The target is eukaryotic translation initiation factor 4 gamma 3-like isoform X1 from Alosa sapidissima, possibly a single domain of it, and the binder is a nanobody.

Target sequence: MFHRVMKKLRQISIHSELHLRAVVEMVTERAIAEPKFSKVYADLCCCMKGLKVPMAEKRGTTLNFQKLLLNCCKMEFERAVEQVEERQIEDRQRHLEEGLEKTCVEVQQRSLGIFKFIGELFKLKMVSEGIIHDCIVRLLKKSKSLRLKSTSTGHFNPLWSLCVLLCTTGKDLDFERAKPRMDQYFNQMKNPPTGFISCCRMWLI

Starting design: QVQLQESGGGLVQAGGSLRLSCAVSGIPAGTYYAYWYRQAPGKQRELVAIILLPSLTFYADSAKGRFTISRDNTKNTVYLQMDNLKPEDTAVYYCNADDPDGEYWGQGTQVTVSS

Structure prediction before any mutation:
């Protein structure tokens, strides 16, 4: 199946760096927007991982689908989180609290989608374990920075995204190697959201 | 047994439209990738359109902007909407599906575009 799909895609439209970037961006956006199909999109990405095109400006150099995918995922996470913090400040100063709540819900939904997709890619070995640990550290740092004591609906909480990432990667992550870092992460949490312990039970052996 | 059955072909005047249908049986909806091919007399079969997911489609340059591939998972049916047809679109159009177990072809449907 995968070799047939790649051959057909090369026949139709994927001949250049521009086309490869457009495919990566389209698949990534769809995976984020439709998290219940995240596994299907990750399987498709695995099917395309061998896809390479020549770079226009560097002879003999090829552009790799998998590297573009990882860079796109990193950019999408960073963009979504940074934009919300800026909007939260502006909304408190100028707008009704309802506008702030709607913005937080949208960012939370996209963040859940991003980390579910990253977790699915990890299970297919498209993403390294080291990248998963970097995601965990960044989510914990963000949670501490926001100093959230409650996880009421309509508020952005990075710990829910962490829960999705851990639940998605769970049994495929090397538990023995990860346990000391995971114990440290959980010890740093002062006020976990309601239901977080239940979601991450496998890590609290 | 997997079966693909095309319909909707026929004779149409240049500038007209046709909608091809491909009824799929033997494979569950949403578990396969779908394609449309065409073969004009004396030419090799060429890939026209790809649908990998409901919102992820690709088109040959000759079809881009005029043809739309889609699917209806409730009917397990794949479509090709063809607009602004030209005489050079005259061919036998084939439905093709692809899953982990294999690749499957329909019998084809004739599309003839008169000048």
């Amino acid at each position: 199946m995968f070799h047939r799909v790649m051959k057909k895609l090369r026949q139709i439209s994927i001949h250049s760096e521009l086309h490869l970037r457009a495919v990566v961006e389209m698949v990534t956006e769809r995976a984020i927007a439709e998290p219940k199909f995240s596994k299907v999109y990750a399987d498709l990405c695995c099917c395309m991982k061998g896809l390479k095109v020549p770079m226009a400006e560097k002879r003999g150099t090829t552009l790799n689908f998998q590297k573009l995918l990882l860079n796109c995922c990193k950019m999408e996470f960073e963009r979504a989180v940074e934009q919300v913090e800026e909007r939260q400040i502006e909304d408190r100063q100028r707008h009704l609290e309802e506008g702030l709540e709607k913005t937080c819900v949208e960012v939370q939904q996209r963040s859940l989608g991003i980390f579910k997709f990253i977790g699915e890619l990890f299970k297919l070995k498209m993403v390294s374990e080291g990248i998963i640990h970097d995601c965990i550290v960044r989510l914990l740092k963000k949670s501490k920075s926001l100093r959230l004591k409650s996880t009421s609906t309509g508020h952005f909480n990075p710990l829910w995204s962490l829960c999705v990432l851990l639940c998605t990667t769970g049994k495929d992550l090397d538990f023995e190697r990860a346990k000391p870092r995971m114990d440290q992460y959980f010890n740093q949490m002062k006020n976990p959201p309601t239901g977080f312990i239940s979601c991450c039970r496998m890590w609290l052996i | 047994q997997v079966q693909l059955q095309e319909s909707g072909g026929g004779l149409v005047q240049a500038g007209g439209s046709l909608r091809l249908s491909c009824a799929v049986s033997g494979i569950p909806a949403g578990t396969y990738y779908a394609y449309w091919y065409r073969q004009a007399p004396g030419k090799q079969r060429e890939l026209v359109a790809i649908i990998l997911l409901p919102s992820l489609t690709f088109y040959a340059d000759s079809a881009k902007g005029r043809f739309t591939i889609s699917r209806d998972n409730t009917k397990n049916t794949v479509y090709l909407q063809m607009d602004n047809l030209k005489p050079e679109d005259t061919a036998v159009y084939y439905c093709n599906a692809d899953d982990p177990d294999g690749e499957y072809w329909g019998q084809g449907t004739q599309v003839t575009v008169s000048s």

Residues are numbered sequentially along each chain, not by an antibody scheme. All structures and changes in binding come from computation, and none is measured experimentally.

The starting design sits against a mostly helical surface. Its CDR2 residues Ile50, Leu52, Leu53, Leu56 and Phe58 cover a hydrophobic patch that includes target Val5, Leu9, Ile12, Val23, Met26, Tyr41 and Leu44. In CDR1, Tyr33 rests on target Met1 and Val5, and Tyr35 on target Lys8. In CDR3, Asp98 and Glu103 face the positive charges of target Arg4 and Lys8. Each trial is made from and compared with the reference, the best design so far.

## Trial 1: positions 53 and 98

L53Y with D98T is predicted to impair binding severely. The model cannot place the variant with confidence. In the reference, Leu53 lies against target Val40 and Tyr41, and Asp98 forms salt bridges with target Arg4 and Lys8. Threonine lacks that charge and tyrosine adds bulk and a hydroxyl, so either change could be responsible.

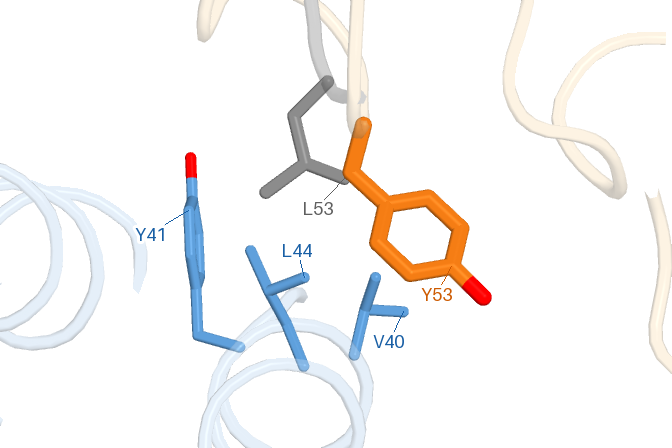
L53Y overlaid on the earlier pose near target Val40, Tyr41 and Leu44, with the old side chain gray, the new one orange and target residues blue. Each close-up shows one of several predicted models, with close polar atoms joined by dashes; a bond that most other predictions lack is treated as absent in the text.

## Trial 2: positions 52 and 53

L52I and L53M together leave predicted binding essentially unchanged. Ile52 still touches target Val5 but gives up the contacts of leucine with target Leu9 and Leu44. Met53 exchanges target Val40 and Tyr41 for Phe37. This part of CDR2 seems to tolerate some hydrophobic substitutions, and the starting design remains the reference.

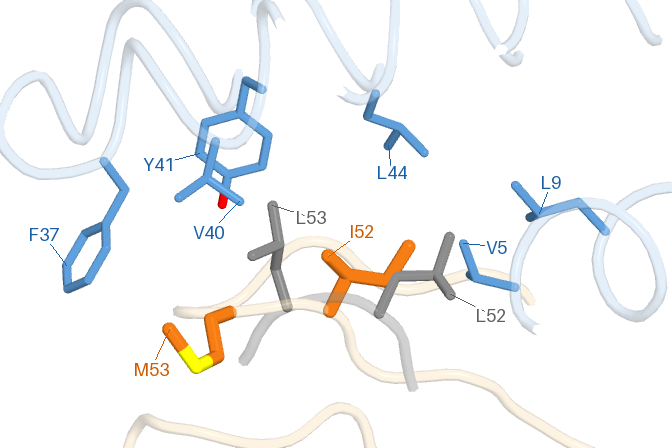
L52I and L53M with target Val5, Leu9, Phe37, Val40, Tyr41 and Leu44.

## Trial 3: positions 33 and 55

The combination of Y33F and S55D is computed to be favorable. Phe33 keeps target Met1 and Val5 and adds Phe2. Asp55 only grazes target Arg30, as serine did, though the opposite charges may attract. Nearby, binder Pro54 gains target Glu34 and Phe37, Leu53 trades packing against target Tyr41 for a backbone hydrogen bond, and Leu52 leaves target Leu44. Both changes enter the reference.

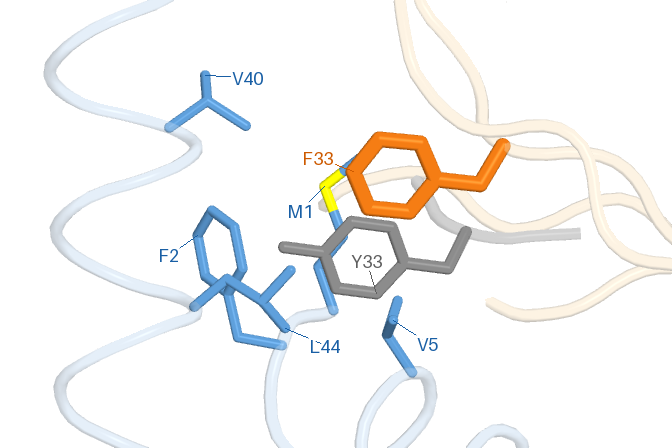
Y33F with target Met1, Phe2, Val5, Val40 and Leu44.

## Trial 4: positions 56 and 100

With L56F and P100L, the design is far less likely to bind, by the model. No reliable pose emerges. Leu56 in the reference nestles against target Met26, Val27 and Tyr41, where a phenyl ring may be too large. Pro100 touches target Met1 and restricts the CDR3 backbone, a restraint that leucine removes.

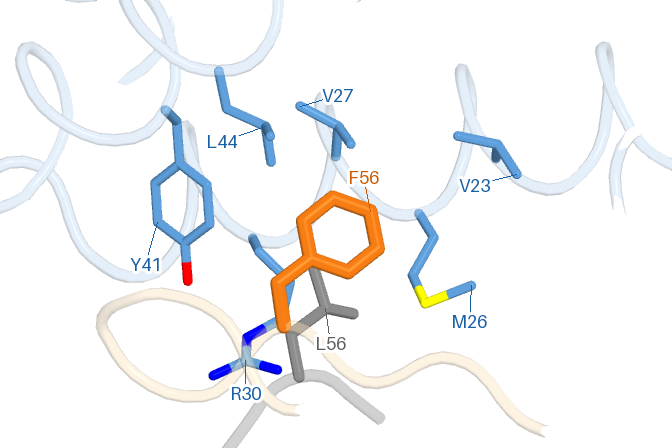
L56F with target Val23, Met26, Val27, Arg30, Tyr41 and Leu44.

## Trial 5: positions 98 and 102

For D98P and G102R, the predicted effect is strongly negative. The binding mode becomes uncertain. Proline cannot make the salt bridge from Asp98 to target Arg4, and the arginine replacing Gly102 brings bulk and positive charge to the edge of that same target residue. Both plausibly make CDR3 a poorer match for a basic surface.

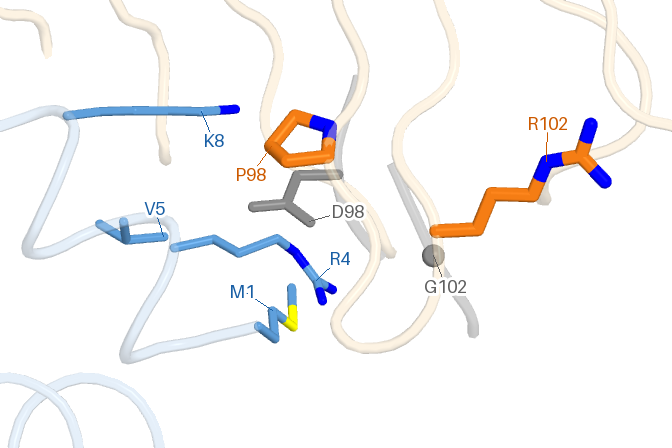
D98P and G102R overlaid on the earlier pose, with target Met1, Arg4, Val5 and Lys8.

## Trial 6: positions 33 and 96

F33E paired with N96D is computed to be unfavorable. Asp96 turns a hydrogen bond to target Lys8 into a salt bridge, but Glu33 only brushes target Met1 and Val5 and no longer reaches Phe2. Binder Leu53 and Pro54 also lose contacts. Placing a carboxylate on a nonpolar patch probably costs more than the new ion pair returns.

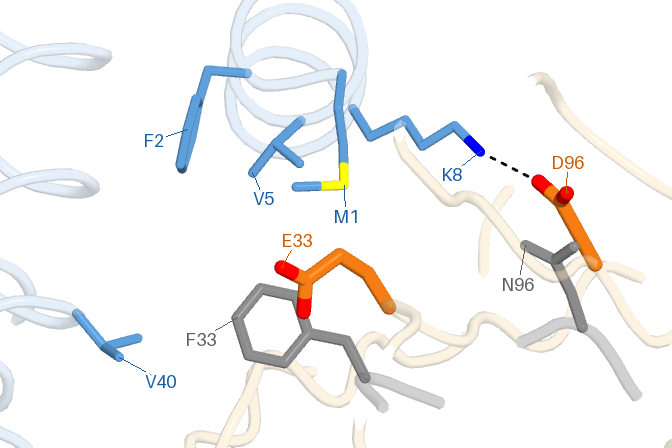
F33E and N96D with target Met1, Phe2, Val5, Lys8 and Val40.

## Trial 7: positions 53 and 56

Introducing L53F and L56V is predicted to improve binding. Phe53 lies against target Arg30, Tyr41 and Leu44, whereas leucine touched Phe37 and hydrogen-bonded to Tyr41 through its backbone. Val56 keeps target Met26 and exchanges Val27 and Tyr41 for Val23, perhaps leaving room for the ring.

Elsewhere, binder Phe33 reaches target Leu44, Asp55 meets target Met26, and the Thr57 backbone bonds to target His19, although Leu52 and Pro54 lose contacts. The pair is carried forward.

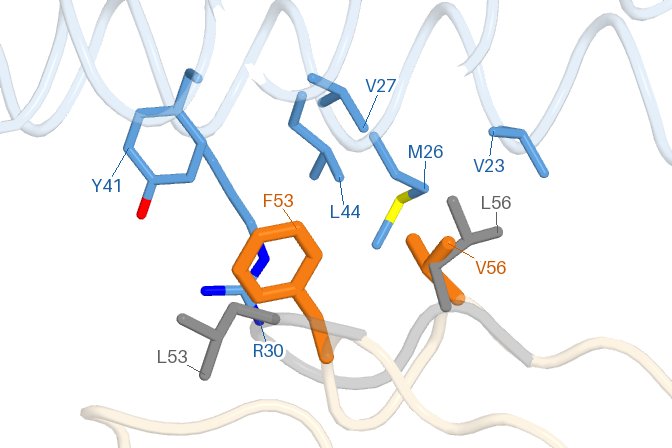
L53F and L56V, with the old binder overlaid on the new pose, near target Val23, Met26, Arg30, Tyr41 and Leu44.

## Trial 8: positions 58 and 59

F58Y together with Y59H is computed to be highly unfavorable. The model finds no dependable placement. Phe58 in the reference occupies a largely nonpolar pocket lined by target Leu9, Ile12, Ile14, His19, Val23 and Leu51, whereas Tyr59 hardly reaches target Ile12. The likelier cause is therefore the added hydroxyl at position 58, which may lack space or a partner.

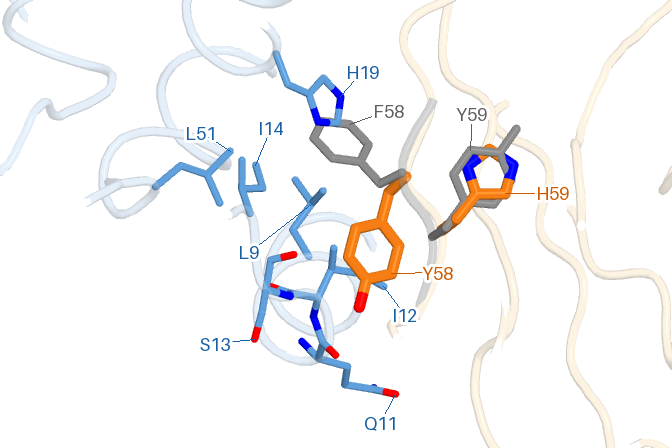
F58Y and Y59H overlaid on the earlier pose, with target Leu9, Ile12, Ile14, His19 and Leu51.

## Trial 9: positions 58 and 102

When F58Y is combined with G102Y, the predicted effect is strongly negative. The pose is again unresolved. Gly102 hydrogen-bonds to target Arg4 through its backbone, an arrangement that a large side chain could disturb. The repeated loss with Tyr58 suggests that the pocket prefers phenylalanine, although that change is never tested alone.

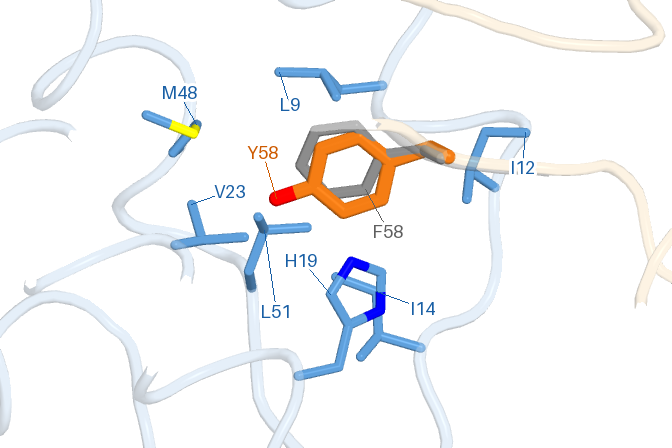
F58Y overlaid on the earlier pose, with target Leu9, Ile12, Ile14, His19, Val23, Met48 and Leu51.

## Trial 10: positions 53 and 55

F53R and D55S make the design much less likely to bind, by the model. No trustworthy complex results. Arginine replaces the ring that rests on target Arg30, Tyr41 and Leu44, while serine removes the acidic side chain lying against target Met26. Together they make CDR2 more positive beside target Arg30, which may add repulsion to the lost packing.

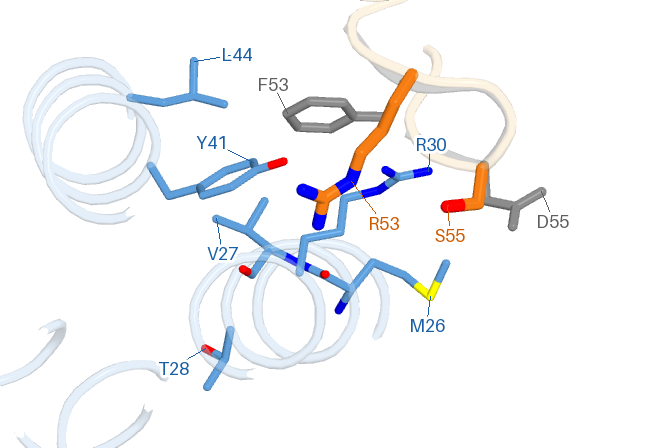
F53R and D55S overlaid on the earlier pose, with target Met26, Val27, Arg30, Tyr41 and Leu44.

## Trial 11: positions 35 and 50

Y35N with I50T is predicted to impair binding greatly. The variant has no well-defined position on the target. In the reference, Tyr35 lies along target Lys8, and Ile50 touches target Lys8, Leu9 and Ile12. Both replacements are smaller and more polar, and probably cover this helix less well.

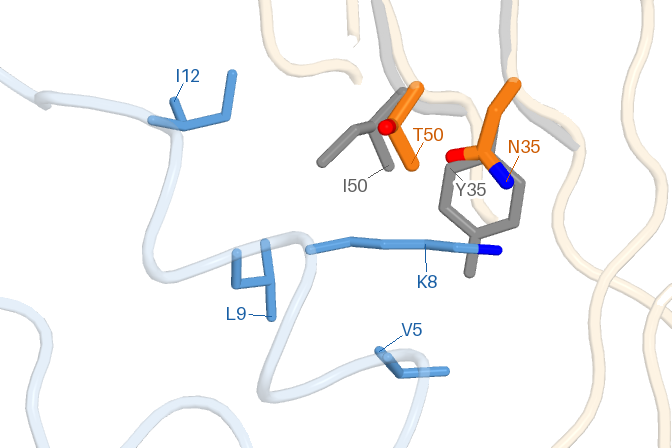
Y35N and I50T overlaid on the earlier pose, with target Val5, Lys8, Leu9 and Ile12.

## Trial 12: positions 50 and 56

The predicted effect of I50V and V56L is large and negative. Val50, one carbon shorter, retains target Ile12 but loses Lys8 and Leu9. Leu56 retains target Met26 but loses Val23. Although Leu52 regains target Val5, Phe53 leaves target Arg30 and Leu44, and Thr57 loses its bond to target His19. Leucine served at position 56 in earlier references, so any fault there may depend on having Phe53 nearby.

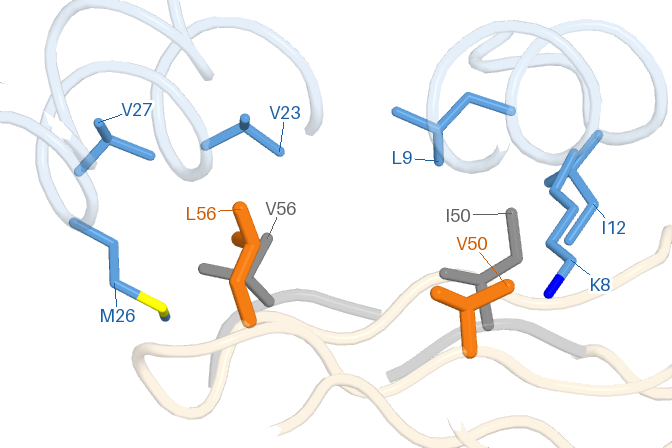
I50V and V56L with target Lys8, Leu9, Ile12, Val23, Met26 and Val27.

## Trial 13: positions 35 and 103

Y35W and E103Y are computed to be very unfavorable. The nanobody adopts a different pose, with Trp35 against target Phe196 and Tyr103 only skimming target Thr194 and Phe196. Previously, Tyr35 rested on target Lys8, while Glu103 touched target Arg4 and formed a salt bridge with Lys8. Losing that charge and enlarging the ring may both destabilize the original arrangement.

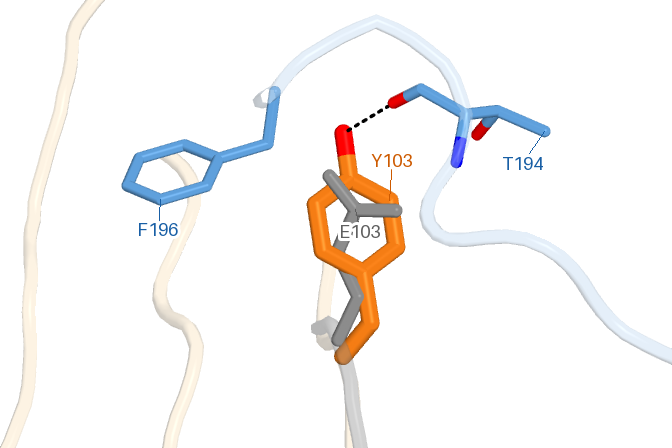
E103Y, with the old binder overlaid on the new pose, near target Thr194 and Phe196.

## Trial 14: positions 33 and 57

A design carrying F33L and T57P is far less likely to bind, by the model. Leu33 keeps target Met1 and Val5 but falls short of Leu44, and Pro57 preserves the backbone bond to target His19. Binder Phe53 loses target Tyr41 and Leu44, and framework Leu47 loses target Gln11, while Leu52 and Val56 gain target Leu9 and Ala22, respectively. Poorer coverage of Leu44 may contribute, but these shifts do not fully explain so large a drop.

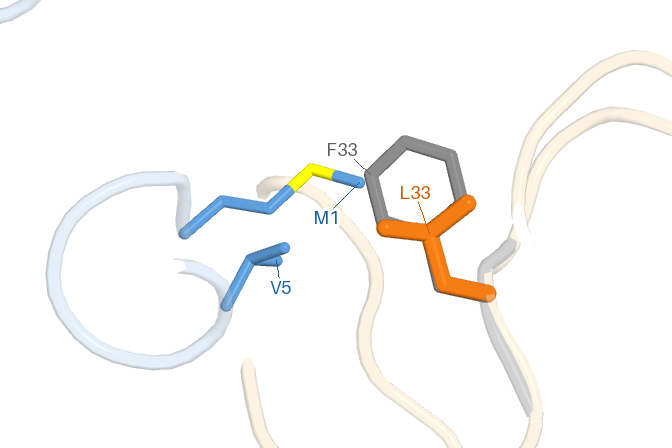
F33L, with the old binder overlaid on the new pose, near target Met1 and Val5.

## Trial 15: positions 33 and 52

For F33Y and L52F, the predicted effect is positive. Tyr33, the starting residue, touches target Met1, Val5 and Leu44 just as phenylalanine did. Phe52 spans target Val5, Leu9 and Leu44, where leucine reached only Leu44, while Val56 loses target Met26. Fuller packing at position 52 is the likelier source of the gain, though it is not isolated. This variant becomes the reference.

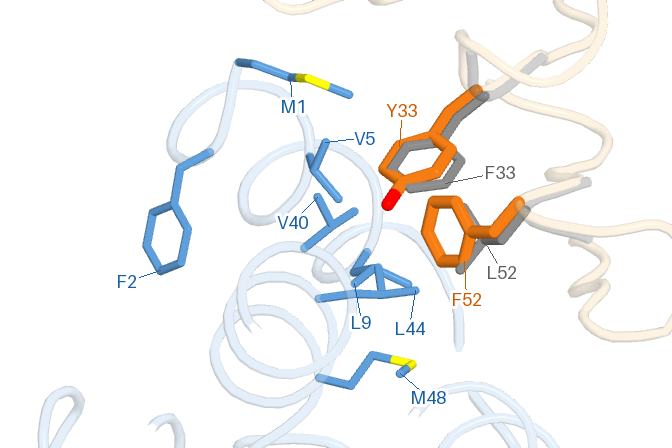
F33Y and L52F with target Met1, Phe2, Val5, Leu9, Val40, Leu44 and Met48.

## Trial 16: positions 99 and 100

D99E with P100A is predicted to impair binding. Glu99 keeps the backbone hydrogen bond to target Arg4, but Ala100 makes only glancing contact with target Met1, on which proline rested. Binder Gly102 loses its bond to target Arg4, Phe53 loses target Arg30, and Phe58 loses target Ile12. As with Leu100, removing the proline may loosen CDR3.

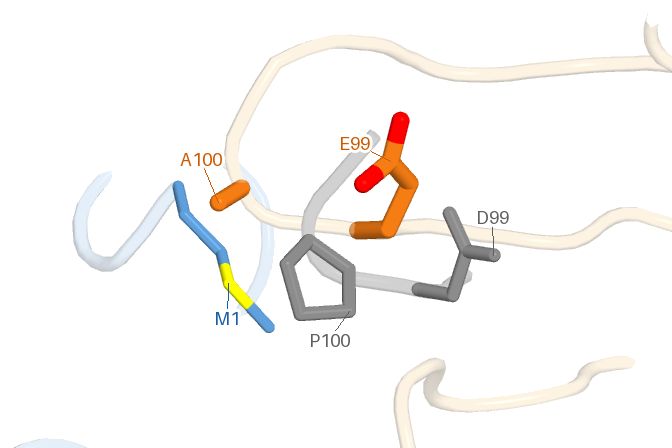
D99E and P100A with target Met1.

## Trial 17: positions 53 and 99

Combining F53I and D99Y is computed to be unfavorable. Tyr99 preserves the backbone bond to target Arg4, but Ile53 touches only target Val40 in place of Arg30, Tyr41 and Leu44. Binder Pro54 gains target Phe37 and Tyr41, while Ile50 loses target Leu9. Asp55 leaves target Met26 and trades its salt bridge with target Arg30 for a backbone hydrogen bond. Loss of the ring at position 53 plausibly drives this rearrangement.

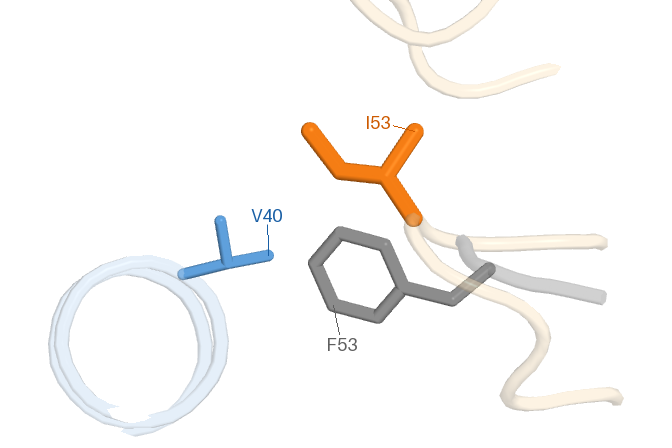
F53I, with the old binder overlaid on the new pose, near target Val40.

## The resulting design

The best design overall comes from trial 15 and differs from the start by L52F, L53F, S55D and L56V. It is predicted to bind far better than the starting design, with a confidently modelled interface.

Final sequence: QVQLQESGGGLVQAGGSLRLSCAVSGIPAGTYYAYWYRQAPGKQRELVAIIFFPDVTFYADSAKGRFTISRDNTKNTVYLQMDNLKPEDTAVYYCNADDPDGEYWGQGTQVTVSS

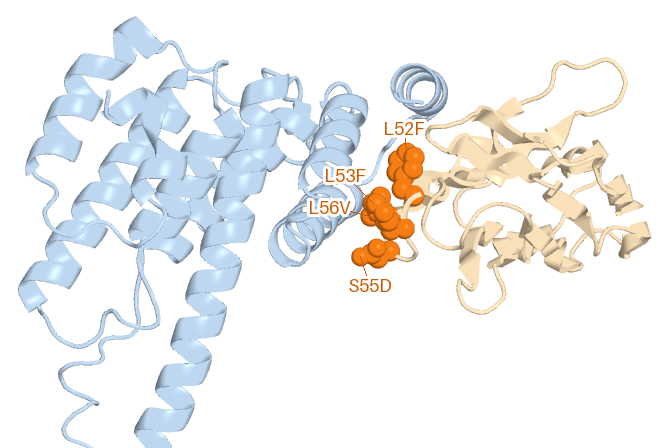
The final complex, with the target pale blue, the binder pale orange and side chains that differ from the start as orange spheres.

## What the target wants

The predictions favor a hydrophobic CDR2 with closely matched side-chain sizes. Phe52 covers target Val5, Leu9 and Leu44, Phe53 meets target Arg30, Tyr41 and Leu44, and Phe58 fills the pocket around target Ile12, Ile14 and Val23. They are supported by isoleucine at position 50, the smaller valine at 56, tyrosine at 35, and either tyrosine or phenylalanine at 33.

Around this core, the model favors acidic binder residues facing the target's basic ones: Asp55 at Arg30, and Asp98 and Glu103 at Arg4 and Lys8. Asn96 adds a hydrogen bond to target Lys8, and Pro100 and Gly102 appear to hold CDR3 in a suitable shape.

Since every change is tested in a pair, the cautions at single positions are inferences. The predictions argue against a hydroxyl on the ring at position 58, shorter side chains at 50, nonaromatic residues at 33, and bulk at 56 or 102. They also disfavor replacing Tyr35 or Pro100, removing the charge at 98 or 103, and placing positive charge opposite target Arg4 or Arg30.